The starting design is a 93-residue helical minibinder that lays its first helix across the strands and loops of transcription elongation factor GreA, with its third helix reaching a loop alongside.

Target sequence: MTDKPFYLTKEGRAKLEAEIEELETTGRMEVAERIRQAKELGDISESGEYEDAKNKQAFLEGRIREIRNILNNAQMIEEDGDNREVRLGSSVTIRYEDGEEEEWMIVGAAEASPRDGKISNESPIGSALMGKRARQKATASTPSGVMKMTVVKIR

Starting binder sequence: SEEEREQREIDRLFRKASRMARYLIAILYVLLPKLEPEFRKRGEKKLKKLQARHEALMAGPKATRKMVRQMEDVNDKLEALLEEFMEQIKRQQ

A model of the two together, with the target as the first chain:
Amino acid sequence: MTDKPFYLTKEGRAKLEAEIEELETTGRMEVAERIRQAKELGDISESGEYEDAKNKQAFLEGRIREIRNILNNAQMIEEDGDNREVRLGSSVTIRYEDGEEEEWMIVGAAEASPRDGKISNESPIGSALMGKRARQKATASTPSGVMKMTVVKIR
Amino acid sequence: SEEEREQREIDRLFRKASRMARYLIAILYVLLPKLEPEFRKRGEKKLKKLQARHEALMAGPKATRKMVRQMEDVNDKLEALLEEFMEQIKRQQ
Repeated sequence: MTDKPFYLTKEGRAKLEAEIEELETTGRMEVAERIRQAKELGDISESGEYEDAKNKQAFLEGRIREIRNILNNAQMIEEDGDNREVRLGSSVTIRYEDGEEEEWMIVGAAEASPRDGKISNESPIGSALMGKRARQKATASTPSGVMKMTVVKIR
Repeated sequence: SEEEREQREIDRLFRKASRMARYLIAILYVLLPKLEPEFRKRGEKKLKKLQARHEALMAGPKATRKMVRQMEDVNDKLEALLEEFMEQIKRQQ
């Protein structure tokens, strides 16, 4: 993988580490057993179950490889570093034109979870906030119209 | 009055839900061109349907608790679609 580095929070890394541990242990054992059982049921060349099991094996091994690549190449995002400007890992309180405030954590795409208040730095809102300081205004162009925001606080 | 206080809360909830919908629609359109053609066609159809529901709710005159629930349902479906797009993009790599 020669692409851009992956960015992970501490929580995101732990989640991926737990996933790969499960895949490498329980996941591999389950797929291997399904392949073995499919061979015992009949001729391998005629078994739909064998083909399905092999497809699941390929998917499992692909996911394991993907997670290893992420974990080996990830740059850790500081969750509460010195935040004079909005950057990856910042928690930002913003104020909309109607006076309502919301808090977002700016994360990399792999950790985006809008329901949990984590937005991607690649999203229109996230990208508009990057590099801003407290009291600065940010404008995001979205398909639903322009969103104007003011940075209130950065943590 | 109690009715005025309740309406202000309904308005707040509706605005919050609508902002979430706007964010989700925006990121989904960013991801859409990254999908392979068959998934892109189906994904765009689902996205446009949800966007139309969002726009219809925004066009209403006064927010009600029913409209808040309807917007929250749109958000649930948009979040599910976002998970779908992200998962499919990973499988394409």

All structures and outcomes here are computed rather than measured, with each change in binding reflecting how a prediction rates that variant's interface.

On binder helix 1, Arg15 and Arg19 form salt bridges in the target's acidic patch at Asp98 and Glu100. The binder's Met20, Tyr23 and Leu24 gather around target Pro114, while its Arg22 lies against target Ser144 and Met147. From helix 3, Asp76 and Glu79 pair with the target's Arg115. Each design below is made from the best so far, the incumbent, and compared with it.

The first design combines I27D on helix 1 with E79D on helix 3 and is predicted to bind far better. Binder Ile27 rested on target Ser123, whereas Asp27 sits against target Ala112. The shorter Asp79 still touches target Arg115 but gives up the glutamate's salt bridge and backbone hydrogen bond. Elsewhere, binder Arg19 gains a salt bridge to target Glu100, and binder Tyr23 trades a hydrogen bond with the target's Ser120 backbone for one with its Tyr96. The gain may come from helix 1 settling differently, though neither mutation can be credited alone. Both carry forward.

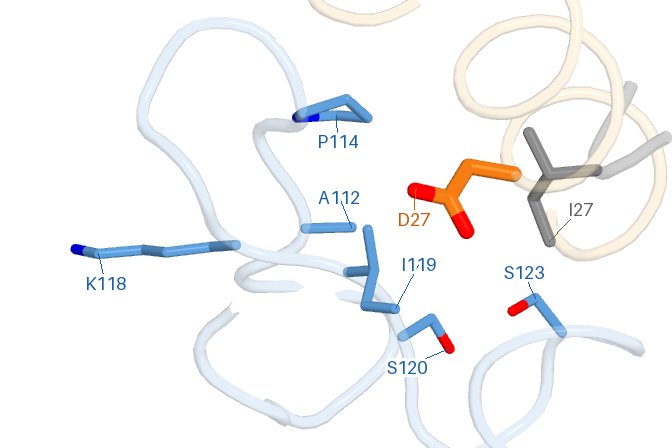
I27D near the target's Ala112, Ser120 and Ser123, with the old side chain in gray, the new one in orange and target residues in blue. Only one of the repeated predictions is pictured each time, with dashes for its possible hydrogen bonds; the discussion ignores those that don't recur across predictions.

With Y23N, on helix 1, the modelled interface deteriorates. The tyrosine hydrogen-bonds to the target's Tyr96 and Trp104 and nestles among its Trp104, Pro114, Ile119, Ile125 and Met147. Asparagine reaches only Trp104, and binder Arg22 loses its hydrogen bonds to the target backbone. A short polar amide probably suits this largely hydrophobic surface poorly. Tyr23 stays.

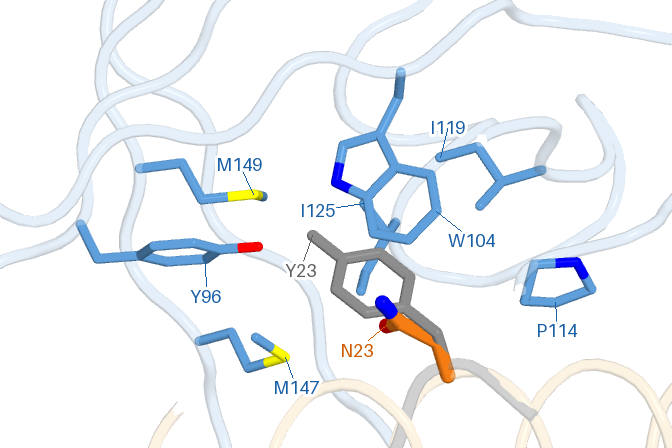
Y23N among the target's Tyr96, Trp104, Pro114, Ile119, Ile125 and Met147.

M86Y, on helix 3, scores about level with the incumbent. Methionine lies against the target's Ala110 and Ala112, and tyrosine against its Ala109 and Ala112. This looks like an even exchange of nonpolar contacts, accompanied by mixed gains and losses along binder helix 1. The mutation is not kept.

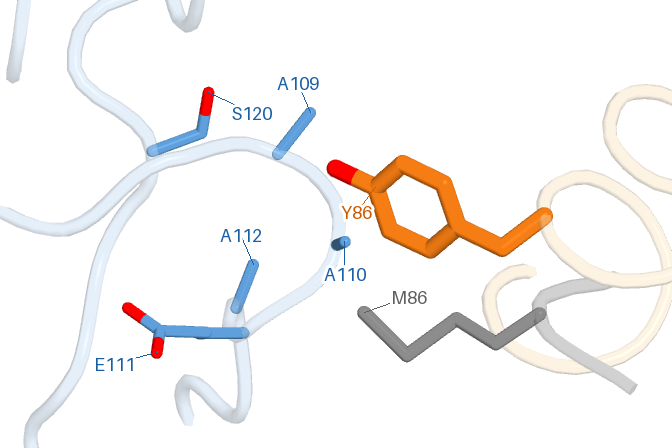
M86Y beside the target's Ala109, Ala110 and Ala112.

K34M, on helix 1, leaves predicted binding essentially unchanged. The lysine forms a salt bridge with target Glu122, while methionine finds no lasting partner. That ion pair seems to contribute little, as is common when water competes for the charges. The incumbent retains Lys34.

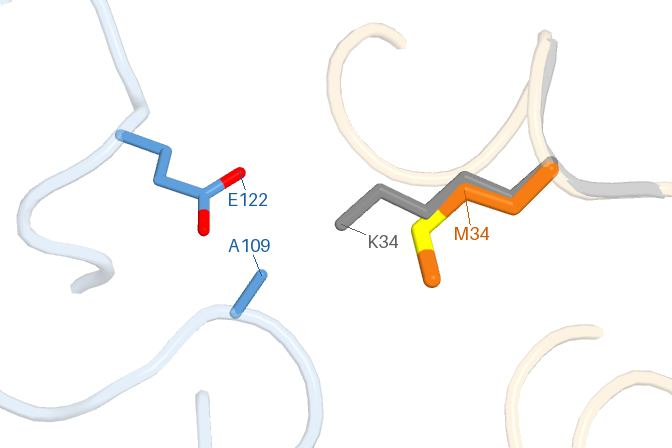
K34M with the target's Ala109 and Glu122.

M86K is predicted to boost binding greatly. In place of methionine's contacts with target Ala110 and Ala112, the lysine on helix 3 makes a hydrogen bond to the Ala112 backbone. An amino group on a long flexible chain is well suited to reaching an exposed carbonyl. Since tyrosine only rearranged the nonpolar contacts, this polar link is a plausible source of the gain. The design becomes the incumbent.

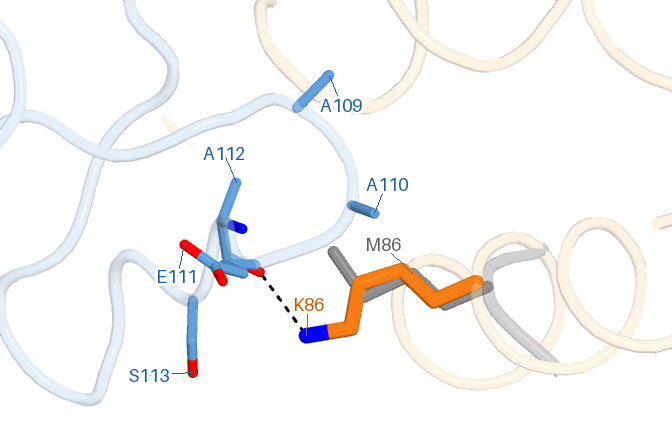
M86K alongside the target segment from Ala109 to Ser113.

L82V, also on helix 3, is computed to be unfavorable. Leucine only grazes the target's Ala112, Ser113 and Pro114, and valine has no persistent contact at all. Binder Asp27 also loses its contact with target Ala112 and the hydrogen bond it makes to the target's Ser120 backbone in the incumbent. Leucine may therefore support the neighboring interface in a way that the shorter, less helix-friendly valine cannot. Leu82 remains.

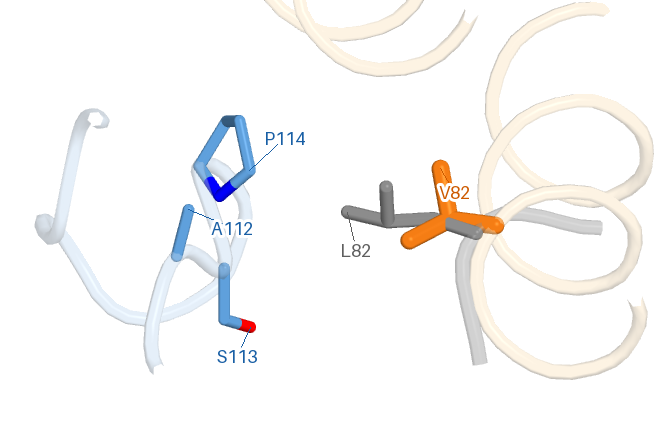
L82V facing the target's Ala112, Ser113 and Pro114.

The design with M20W, on helix 1, scores far below the incumbent. Tryptophan keeps methionine's contacts with target Pro114 and Arg115 and adds target Trp104. However, binder Asp27 lets go of target Ala112 and Ser120, and binder Arg22 loses its hydrogen bond to the target's Gly145 backbone. The rigid, bulky ring appears to fit only at the expense of other contacts along the helix, and Met20 is retained.

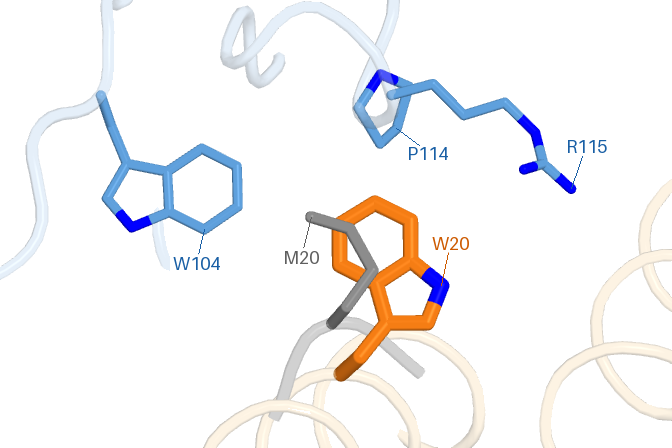
M20W next to the target's Trp104, Pro114 and Arg115.

Together, R22S on helix 1 and K86W on helix 3 are predicted to diminish binding sharply. Arg22 hydrogen-bonds to the target's Thr142 and the backbone of its Gly145 and Val146 while lying along its Ser144 and Met147; serine merely brushes the latter pair. Trp86 leans on target Ala109 and Ala110 but lacks lysine's hydrogen bond to Ala112. The binder's Asp27 and Leu31 lose contacts as well. The cost cannot be divided between the mutations, and neither is kept.

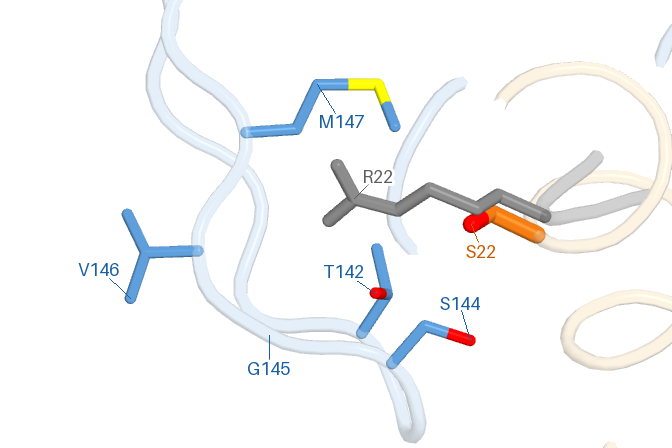
R22S by the target's Thr142, Ser144, Gly145, Val146 and Met147.

Pairing R19H on helix 1 with D79W on helix 3 gives a design predicted to bind far worse. Arg19 forms salt bridges with the target's Asp98, Glu100 and Glu102. Histidine, shorter and mostly neutral, touches target Tyr96 and Glu100 and hydrogen-bonds to Asp98, but makes no salt bridge. Trp79 adds target Pro114 to the existing Arg115 contact. The whole binder shifts, and its Arg15 loses a salt bridge to target Asp98. Lost charge, added bulk or both could be responsible, and the incumbent stands.

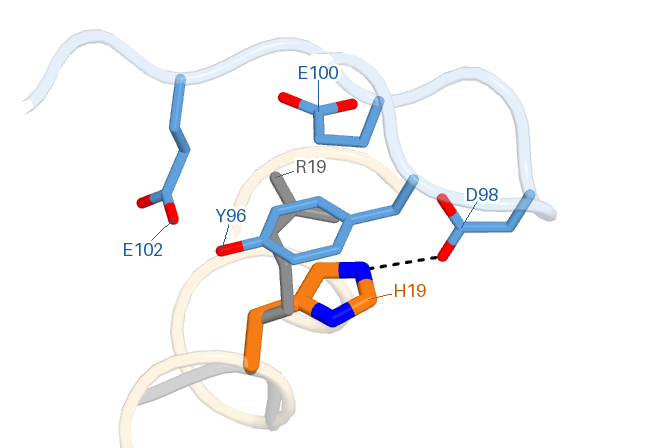
R19H with the target's Tyr96, Asp98, Glu100 and Glu102, the old binder overlaid on the new pose.

M20E scores below the incumbent. Glutamate gains a salt bridge with target Arg115 but gives up methionine's packing against target Pro114 and Arg115. The charge pair probably does not repay the lost nonpolar contact and the cost of stripping water from a carboxylate. Taken with the tryptophan result, this suggests that the helix 1 site prefers a flexible hydrophobic side chain of moderate size, so methionine stays.

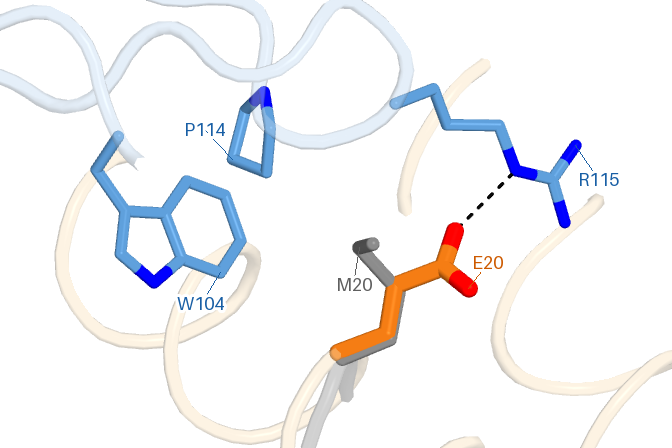
M20E near the target's Trp104, Pro114 and Arg115.

With R22M, the modelled interface improves. Methionine preserves the packing against target Ser144 and Met147 while dropping arginine's hydrogen bonds. Gln51, on binder helix 2, gains a hydrogen bond to the target's Pro143 backbone, and binder Arg15 gains packing against target Asp98 while losing its salt bridge to Glu100. A long nonpolar chain may be all that position 22 needs, without the expense of partly burying a charge. The mutation joins the incumbent.

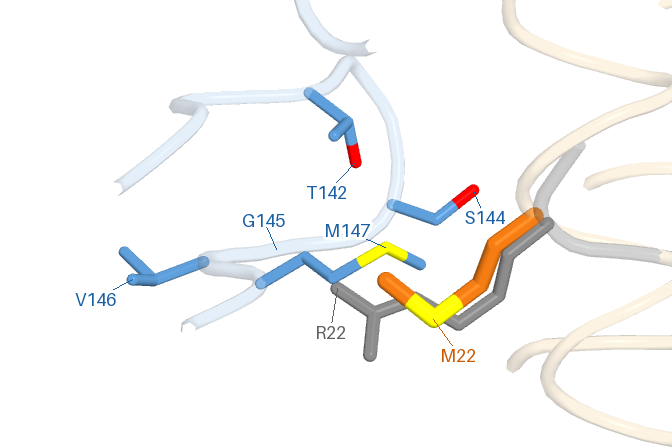
R22M against the target's Thr142, Ser144, Gly145, Val146 and Met147.

Y23A is computed to be roughly neutral. Alanine still touches target Trp104 and Pro114, but loses the tyrosine's hydrogen bonds and its reach to target Ile119, Ile125 and Met147. Binder Asp27 gains packing against target Ser120. The contacts do not explain why removing the ring costs so little. Asparagine's earlier penalty may reflect polarity more than size, although it was tested on a different incumbent. Tyr23 is left in place.

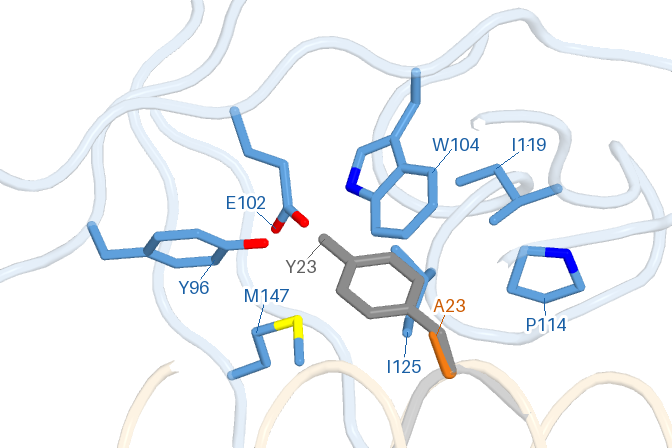
Y23A amid the target's Tyr96, Trp104, Pro114, Ile119, Ile125 and Met147.

N75Y, on helix 3, is predicted to diminish binding. Asparagine skims target Arg115, whereas tyrosine presses against it. Binder Asp79 gains a salt bridge to that arginine, while binder Met20 leaves it for target Trp104. The ring may disturb the arrangement around Arg115, but the contacts give no clear cause. Asn75 is kept.

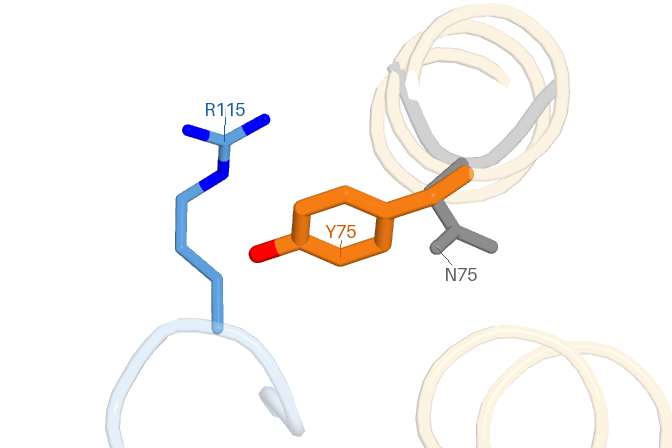
N75Y beside the target's Arg115.

R12P, on helix 1, makes no appreciable difference to predicted binding. Arginine rests on target Glu100, proline has no stable target contact, and binder Arg15 loses its packing against target Asp98. Proline usually disrupts a helix, so its tolerance here suggests a position peripheral to the interface, without showing that the fold is equally stable. It is not carried forward.

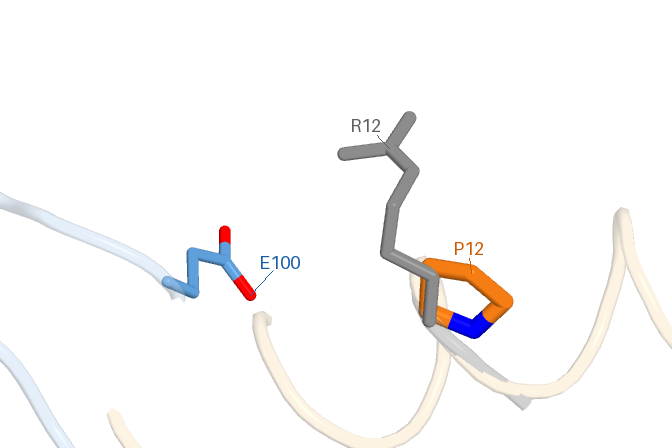
R12P near the target's Glu100.

The design combining L24Q on helix 1 and Q92E on helix 3 scores on a par with the incumbent. Gln24 lies against target Pro114 as leucine does, presumably through its methylene groups. Position 92, near the binder's end, holds no regular contact with the target as either residue. Neither mutation is adopted.

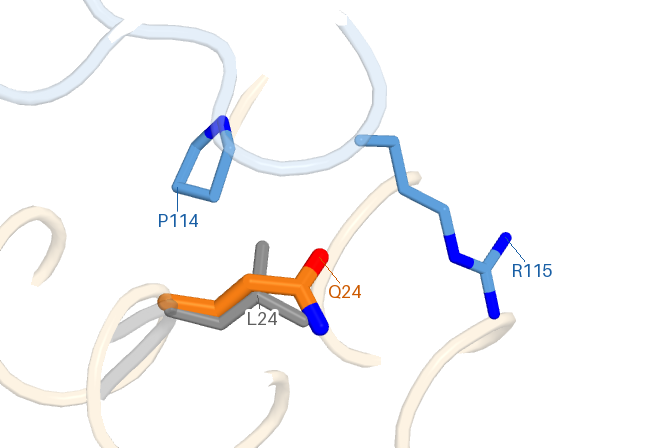
L24Q with the target's Pro114 and Arg115.

The best design of the series carries R22M, I27D, E79D and M86K. It is predicted to bind far better than the start, and its interface is modelled with confidence.

Final binder sequence: SEEEREQREIDRLFRKASRMAMYLIADLYVLLPKLEPEFRKRGEKKLKKLQARHEALMAGPKATRKMVRQMEDVNDKLDALLEEFKEQIKRQQ

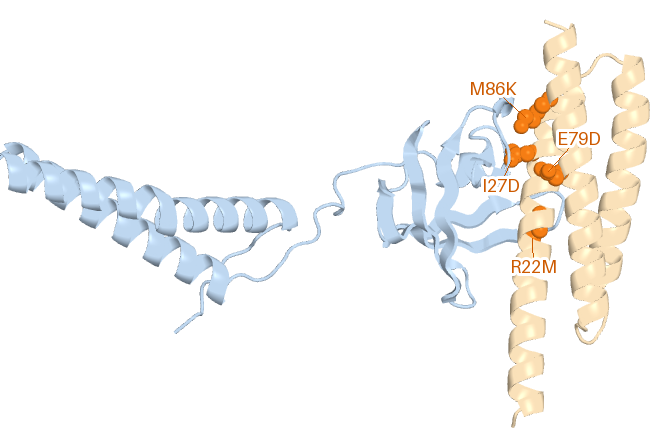
The whole final complex, with the target in pale blue, the binder in pale orange and side chains that differ from the start as orange spheres.

Against this face of GreA, the predictions favor a binder helix with a nonpolar center and polar contacts on either side. Methionine suits binder position 20, over target Pro114 and Arg115, and position 22, against target Ser144 and Met147. Binder Tyr23 covers the hydrophobic surface around target Trp104, though alanine is tolerated. On one flank, the best design keeps Arg15 and Arg19 facing the acidic patch at target Asp98. On the other, its Asp27 meets target Ala112 and the Ser120 backbone, a choice favored jointly with Asp79. From helix 3, the predictions prefer lysine at 86, hydrogen-bonded to the target's Ala112 backbone, and leucine over valine at 82. The binder's contacts at 12 and 34 appear dispensable, and position 24 accepts glutamine.

The predictions disfavor tryptophan or glutamate at binder position 20, asparagine at 23 and tyrosine at 75, as well as Ser22 with Trp86 and His19 with Trp79. No design that adds a large aromatic ring scores above its incumbent, so the modelled preference is for flexible side chains that fit the surface while preserving their neighbors' contacts.